# Side-chain replacements in a minibinder for a Bacillota nucleotidyltransferase domain

The target is a polymerase beta nucleotidyltransferase domain-containing protein from Bacillota.

Target sequence: MKYLANIVDAARKCDYIDKVVMFGSACGDRCRETSDIDLAVFGNQTKYKCLISKKYRAFLEQIYSFDNHNQAYDFLYFKTGDKDQGRIMEDIEKGEILYVR

Starting minibinder: NEDDPSPEDLRLARYARRFAPSIRDLRDMRFLAQVFMASPKLSPFARRQFLLIAEDARRDGKLSDEEFDKLVRAIDAYAEGEDADDVYYRLKQ

Folding the sequences together gives this model.
Amino acid sequence: MKYLANIVDAARKCDYIDKVVMFGSACGDRCRETSDIDLAVFGNQTKYKCLISKKYRAFLEQIYSFDNHNQAYDFLYFKTGDKDQGRIMEDIEKGEILYVR
Amino acid sequence: NEDDPSPEDLRLARYARRFAPSIRDLRDMRFLAQVFMASPKLSPFARRQFLLIAEDARRDGKLSDEEFDKLVRAIDAYAEGEDADDVYYRLKQ
């Protein structure tokens, strides 16, 4: 719960982020274990612009610094509205929406 | 000229230089790799910039030789056309 609340707070602060979805094995375990937390981030900027931005870096730093970089995360970024046909999108669609702007 | 860095290459190199002091271990290098692989095409110039930073991190004790070798294989796989997300997942562990 505390991990998820921090993720939501970080996402709310980042203007580029429209939605964050937790998926994969961590979805069922809710950060109780050492497994990676898989996050799909949907934003309004191109992937390159977002990833190099100070705003997105601040988002990542808030999340990683929550426990001094102990928890492993996997971040996938998608531009909102882009079509995505991969198998990973099926997993994301089954995930838990943590934040919507 | 094909050997000249593009404006995109120069922006990426500047970003990477500013990012480098923040590198502590493989996790930070995986993020930098993801930035480089967000470009639709990885130029030889960009590849060299990434690998110079990875080599410095290894020499500073922040990466093992095995972790460095993983990064080299990953960036080369992307340069040869492998999907960026597949390469990133492989670096994850």
């Amino acid at each position: 719960m505390k991990y998820l609340a921090n993720i939501v707070d970080a996402a709310r602060k980042c203007d580029y982020i429209d939605k964050v979805v937790m998926f994969g094995s961590a979805c069922g375990d809710r950060c109780r274990e050492t497994s990676d937390i898989d996050l799909a981030v949907f934003g309004n900027q191109t992937k390159y612009k977002c990833l190099i931005s100070k705003k997105y870096r601040a988002f990542l730093e808030q999340i990683y610094s929550f426990d001094n970089h102990n928890q492993a995360y996997d971040f996938l970024y998608f531009k909102t509205g882009d079509k995505d046909q991969g198998r990973i999108m099926e997993d994301i669609e089954k995930g838990e929406i943590l934040y919507v702007r | 000229n094909e050997d000249d860095p593009s404006p995109e290459d120069l922006r990426l190199a500047r970003y990477a230089r500013r990012f480098a002091p923040s590198i502590r271990d493989l996790r930070d290098m995986r993020f930098l790799a993801q930035v480089f692989m967000a470009s639709p095409k990885l130029s030889p110039f960009a590849r060299r910039q990434f690998l110079l930073i990875a080599e410095d991190a290894r020499r500073d004790g922040k990466l093992s030789d095995e972790e460095f070798d993983k990064l080299v294989r990953a960036i080369d796989a992307y340069a040869e056309g492998e999907d960026a997300d597949d390469v990133y997942y492989r670096l994850k562990q």

All structures and binding effects described here are computed, and none is measured.

## Candidate 1: Q34W

Q34W, in helix 2, is disfavored by the calculation relative to the starting design, which serves as the reference. Neither binder is placed reliably on the target, so contacts cannot explain the result.

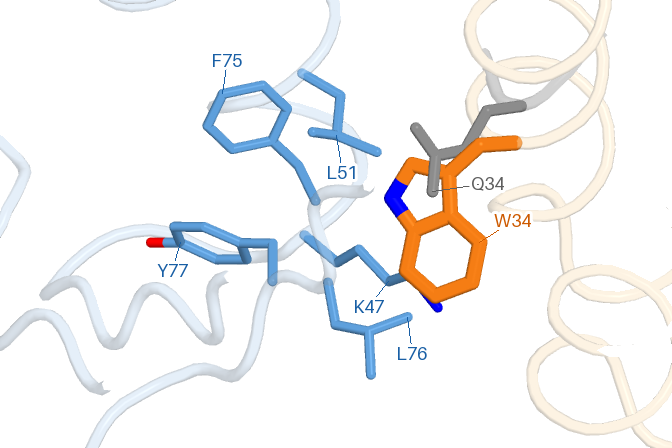
Q34W, with the old side chain in gray, the new one in orange and target residues K47, L51, F75, L76 and Y77 in blue. Dashes in these pictures mark polar contacts in a single prediction; the description keeps to bonds found in a majority of the models.

## Candidate 2: R24Q/R27L/K92N

With R24Q/R27L/K92N, computed binding goes down. Positive charges are removed from helix 2 (position 27) and from loops (24 and 92), but without a dependable complex the cause stays open.

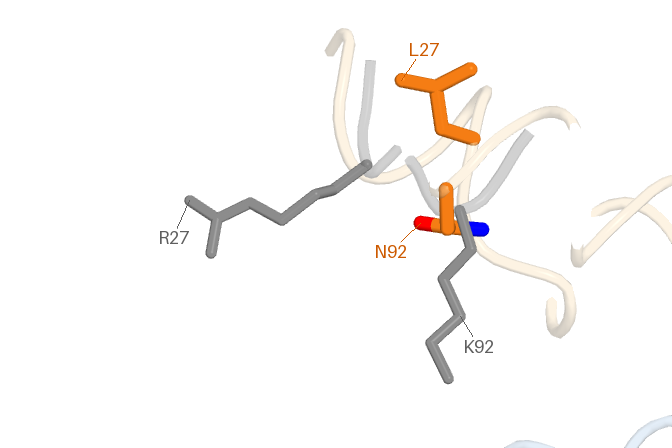
K92N and R27L, with the old binder overlaid on the new and no target residue near enough to draw.

## Candidate 3: Y88F

Y88F leaves predicted binding about the same. Removing this hydroxyl from helix 5 leaves the binder's placement uncertain, and the replacement is not kept.

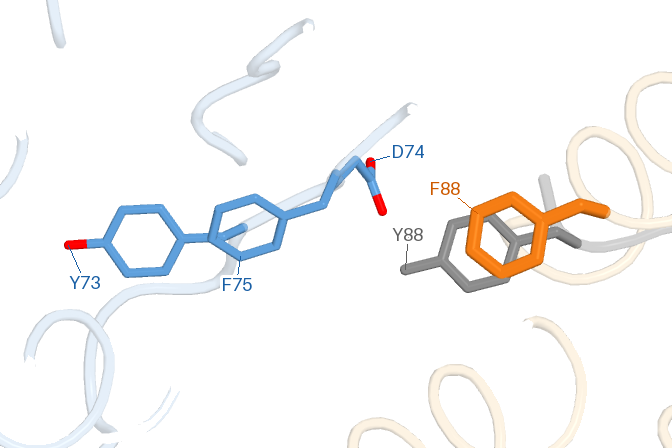
Y88F beside target Y73, D74 and F75.

## Candidate 4: Y15V

Y15V gives a predicted loss. An aromatic ring in helix 1 becomes a small branched side chain, again with no trustworthy contacts to interpret.

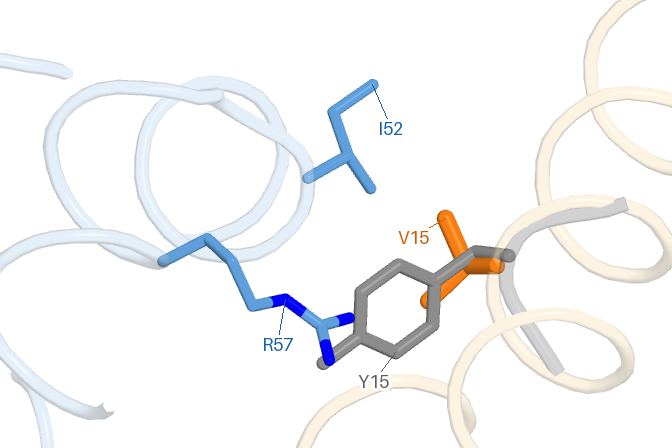
Y15V near target I52 and R57, with the old binder overlaid on the new.

## Candidate 5: S22E

S22E is predicted to bind far more tightly. The binder now takes up a well-defined position, with E22 in helix 1 forming a salt bridge to R57 on a target helix. Serine is short and neutral, whereas glutamate probably supplies both the charge and the reach to pair with this arginine. This candidate becomes the reference.

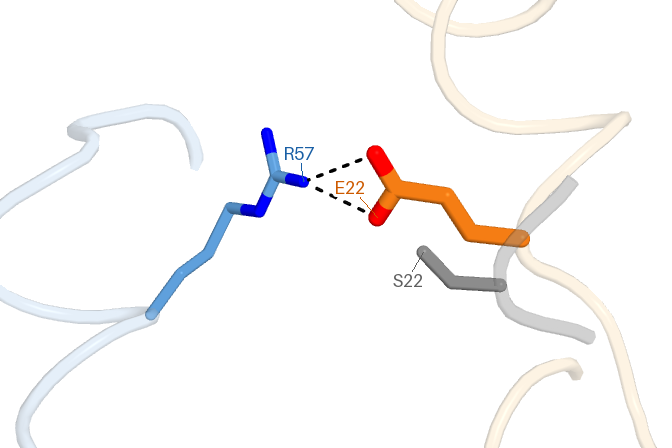
S22E and target R57.

## Candidate 6: E22D

E22D sends computed binding sharply down. Aspartate keeps the salt bridge to target R57, so charge alone is not enough. In helix 5, binder D85 loses contact with target L76, while binder Y88 gives up its packing and backbone hydrogen bond with target F75 and bonds to target D74 instead. A side chain shorter by one methylene may shift the binder as it holds the bridge, spoiling the fit along the target strand.

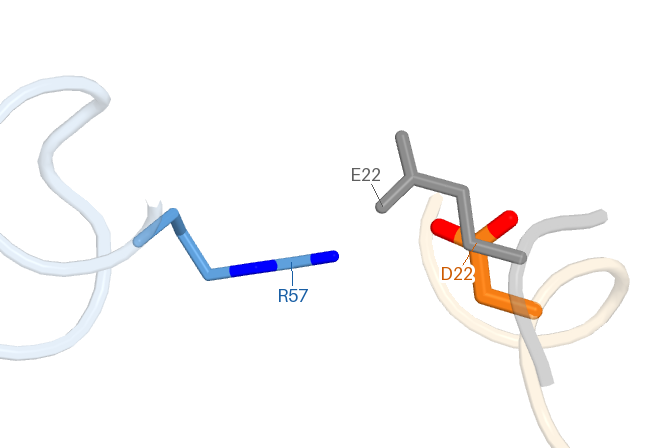
E22D and target R57.

## Candidate 7: Y15I/A38G

By the model, Y15I/A38G is much less likely to bind. In the reference, binder Y15 rests against target I52, and binder A38 in helix 2 against target K47 and Y48. With both side chains reduced, the binder has no reliable placement. This candidate alone cannot divide the blame.

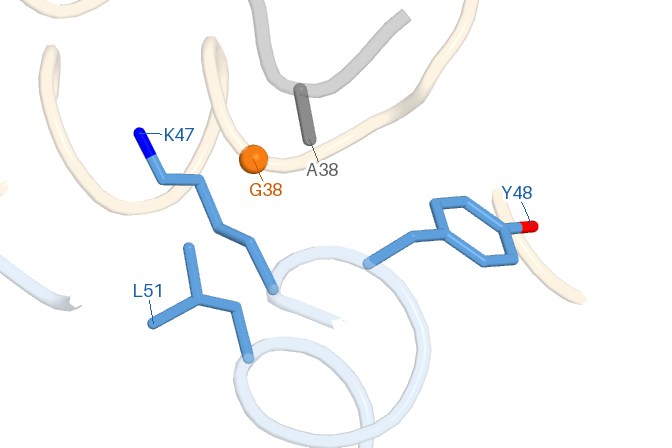
A38G with target K47, Y48 and L51.

## Candidate 8: R27Q/D85N/Y89R

R27Q/D85N/Y89R is favored by the calculation. In helix 5, binder Y89 lies against target F23, D38, D74 and L76 and hydrogen-bonds to D38. Its successor R89 keeps the L76 contact and forms salt bridges with D38 and D74, a natural match for these acidic strand residues.

Binder N85 still touches target L76 but lacks the aspartate's salt bridge to target K47. Binder Q27 retains the contact with target Y64 and loses the packing against target H69. The new charge pairing plausibly outweighs these losses, though no replacement is isolated here. All three enter the reference.

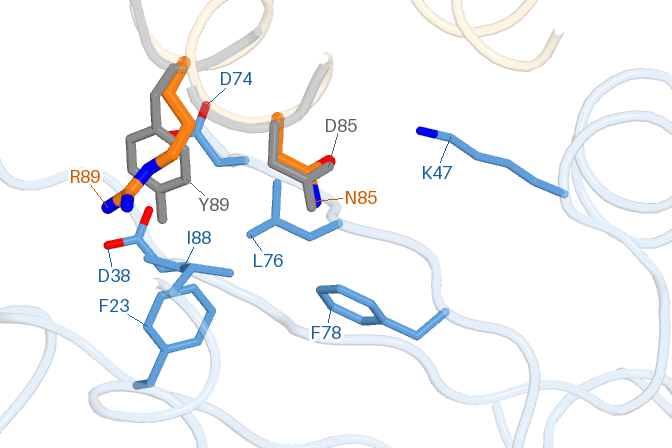
Y89R and D85N among target residues including F23, D38, K47, D74 and L76.

## Candidate 9: D25S/Q93N

D25S/Q93N brings a predicted gain. Both positions lie in binder loops and make no lasting contact with the target before or after, so the contacts do not explain it. Both replacements are carried forward.

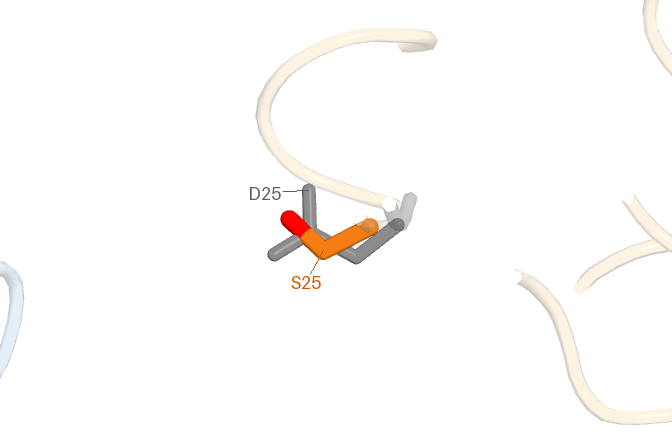
D25S, with no target residue near enough to draw.

## Candidate 10: R11W/F31Q

R11W/F31Q is strongly disfavored by the calculation, and the binder loses its defined position. In the reference, R11 in helix 1 only grazes target Y48, whereas F31 in helix 2 nestles among target L51, Y56, R57 and L60. Putting a polar amide into that largely hydrophobic site is the likelier cause, although the bulky tryptophan may contribute.

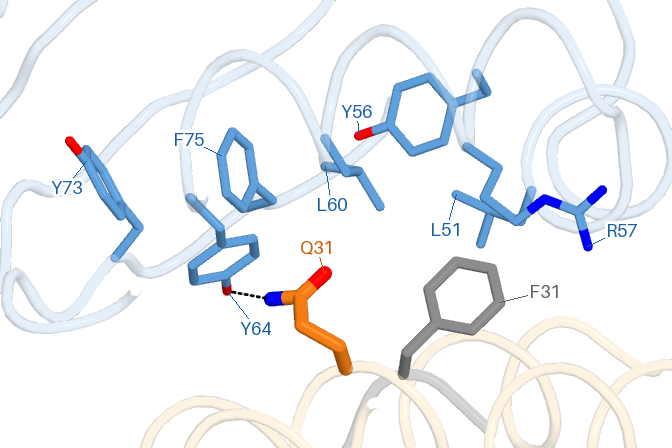
F31Q among target residues including L51, Y56, R57 and L60.

## Candidate 11: R11I/Q27M/N85W

Computed binding falls steeply with R11I/Q27M/N85W. Binder W85 extends beyond the asparagine's contact with target L76 to reach F23, D74 and I88 of the target. Binder M27 stays against target Y64 but lacks the hydrogen bond to target H69 that Q27 makes in the current reference. Position 11 loses its faint touch on target Y48.

Elsewhere, binder F31 loses contact with target R57, and binder V35 with target Y48 and I52. The tryptophan may gain its local contacts at the expense of how helix 2 sits, but its effect is not separated from the others.

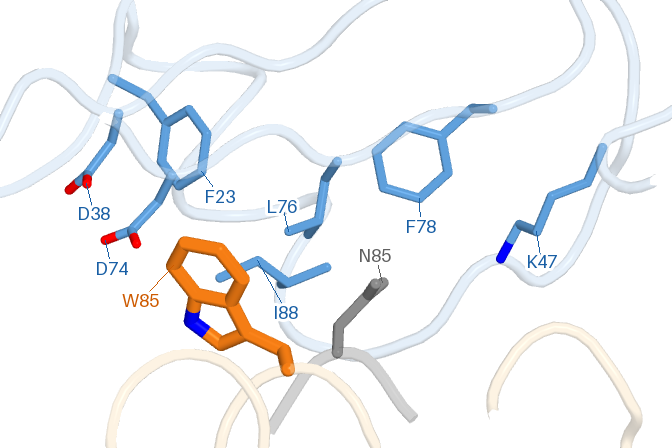
N85W among target residues including F23, D74, L76 and I88.

## Candidate 12: A38G

A38G alone produces a large predicted loss. The alanine fits against target K47 and Y48, while glycine merely brushes K47. The missing methyl group probably costs both packing and helix stability. This replacement could therefore account for much of the Y15I/A38G result, though that does not show Y15I to be harmless.

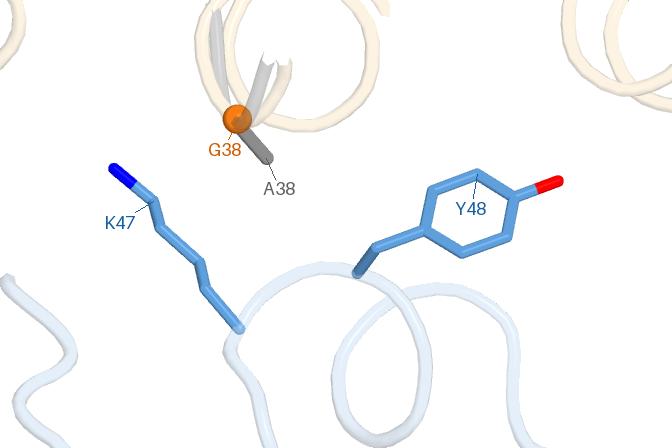
A38G beside target K47 and Y48.

## Candidate 13: Y15F/R89Y

Y15F/R89Y is predicted to bind far more weakly. Binder F15 preserves the contact with target I52. Tyrosine at 89, however, offers only a hydrogen bond to target D38, replacing the arginine's salt bridges to target D38 and D74 and its contact with target L76. Hydrogen bonds from binder Q27 to target H69 and from binder R30 to the target Y73 backbone also vanish. This supports a preference for positive charge at 89, although Y15F may share responsibility.

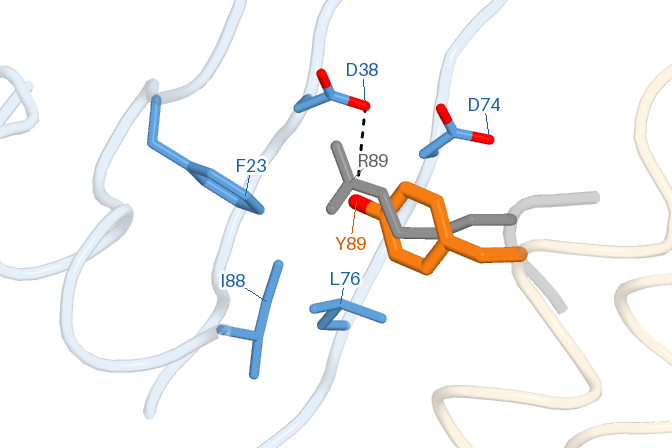
R89Y with target F23, D38, D74, L76 and I88.

## Candidate 14: V35A

V35A makes binding much less likely, by the model. This helix 2 valine fills the space against target Y48, L51 and I52, which alanine scarcely reaches. The binder also loses its Q27 hydrogen bond to target H69 and its F31 contact with target R57. New contacts from binder E8 to target Y48 and binder R24 to target H69 apparently cannot make up for an underfilled hydrophobic patch.

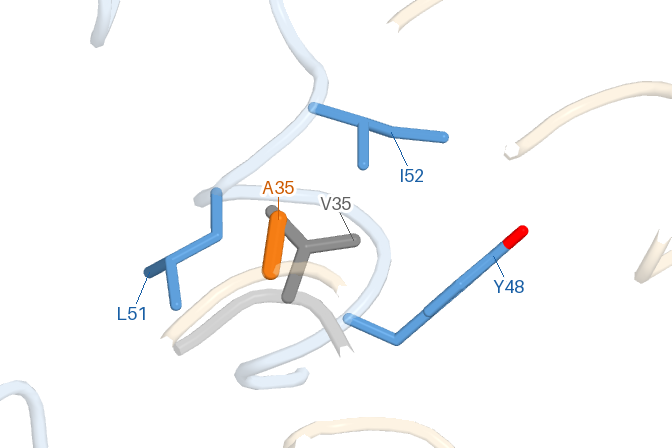
V35A facing target Y48, L51 and I52.

## Candidate 15: F19Q/E22R/N85Y

The calculation heavily disfavors F19Q/E22R/N85Y. In helix 1, position 19 trades packing against target R57 for a hydrogen bond, and R22 puts a positive charge beside that arginine where the salt bridge was. Binder Y85 keeps the contact with target L76, adds packing against target K47 and F78, and hydrogen-bonds to K47 and the target Y77 backbone.

Binder Q27 exchanges its previous contacts for a hydrogen bond to target Y64, and binder R30 releases the target Y73 backbone. Repulsion at R57 is a plausible cause of the loss, though the replacements are not tested separately.

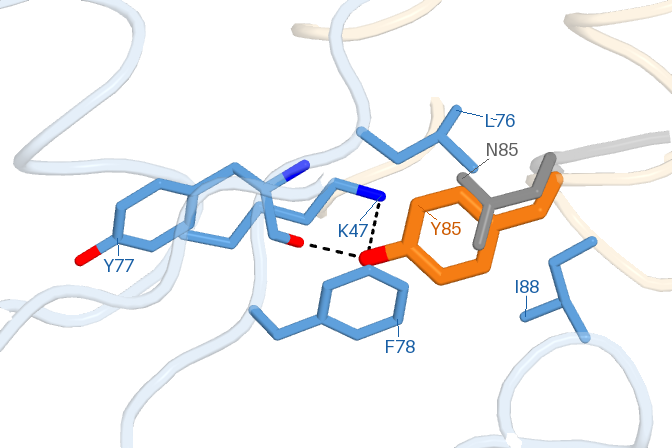
N85Y with target K47, L76, Y77, F78 and I88.

## Candidate 16: E22D/F31L

E22D/F31L lowers computed binding. Binder D22 still pairs with target R57, but L31 touches target Y64 instead of the phenylalanine's site among target L51, Y56, R57 and L60. The binder's Q27 and R30 lose their hydrogen bonds, and its V35 parts from target Y48. Binder S39 now meets Y48, and binder N85 bonds to target K47. Since E22D is already disfavored alone, the share of F31L is uncertain.

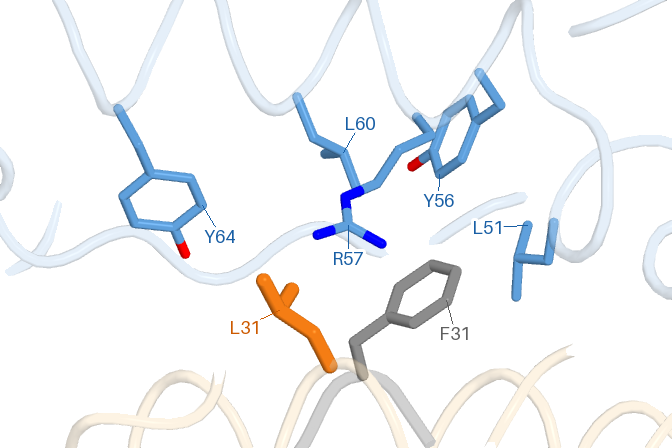
F31L with target L51, Y56, R57, L60 and Y64.

## The resulting design

The best design overall is candidate 9, which carries S22E/D25S/R27Q/D85N/Y89R/Q93N. It is predicted to bind far more tightly than the start, with a confidently modelled interface.

Final sequence: NEDDPSPEDLRLARYARRFAPEIRSLQDMRFLAQVFMASPKLSPFARRQFLLIAEDARRDGKLSDEEFDKLVRAIDAYAEGEDANDVYRRLKN

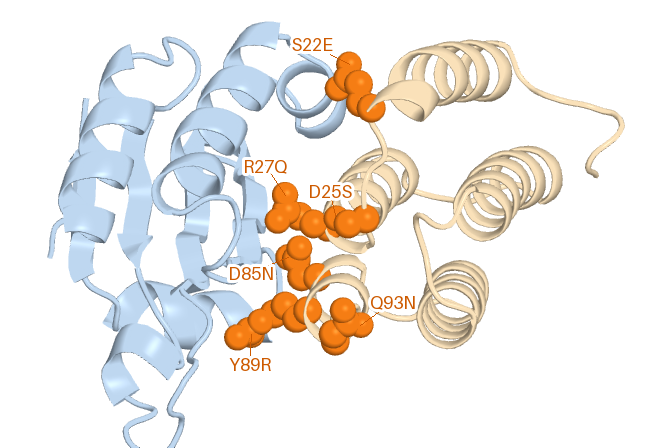
The whole final complex, with the target in pale blue, the binder in pale orange and side chains that differ from the start as orange spheres.

## What this target wants from a binder

The predictions favor a snug hydrophobic center flanked by complementary charges. The clearest preference is glutamate at binder position 22, opposite target R57. Helix 2 supplies the center: valine at 35 against target Y48, L51 and I52, alanine at 38 against target K47 and Y48, and probably an aromatic ring at 31. Binder Y15 and F19 add packing against target I52 and R57, respectively.

The target's acidic D36, D38 and D74 appear to suit positive side chains, supplied by binder R30, R89 and K92. Binder Q34 and Y88 hydrogen-bond to the target F75 backbone, while the neutral amides Q27 and N85 meet target H69 and L76, respectively. These assignments rest mainly on modelled contacts and combined replacements.

The predictions argue against shortening E22, V35 or A38. On the less direct evidence of combined replacements, they also discourage positive charge at 22, loss of F31 or R89, and large aromatics at 85, whose extra contacts come with weaker computed binding overall.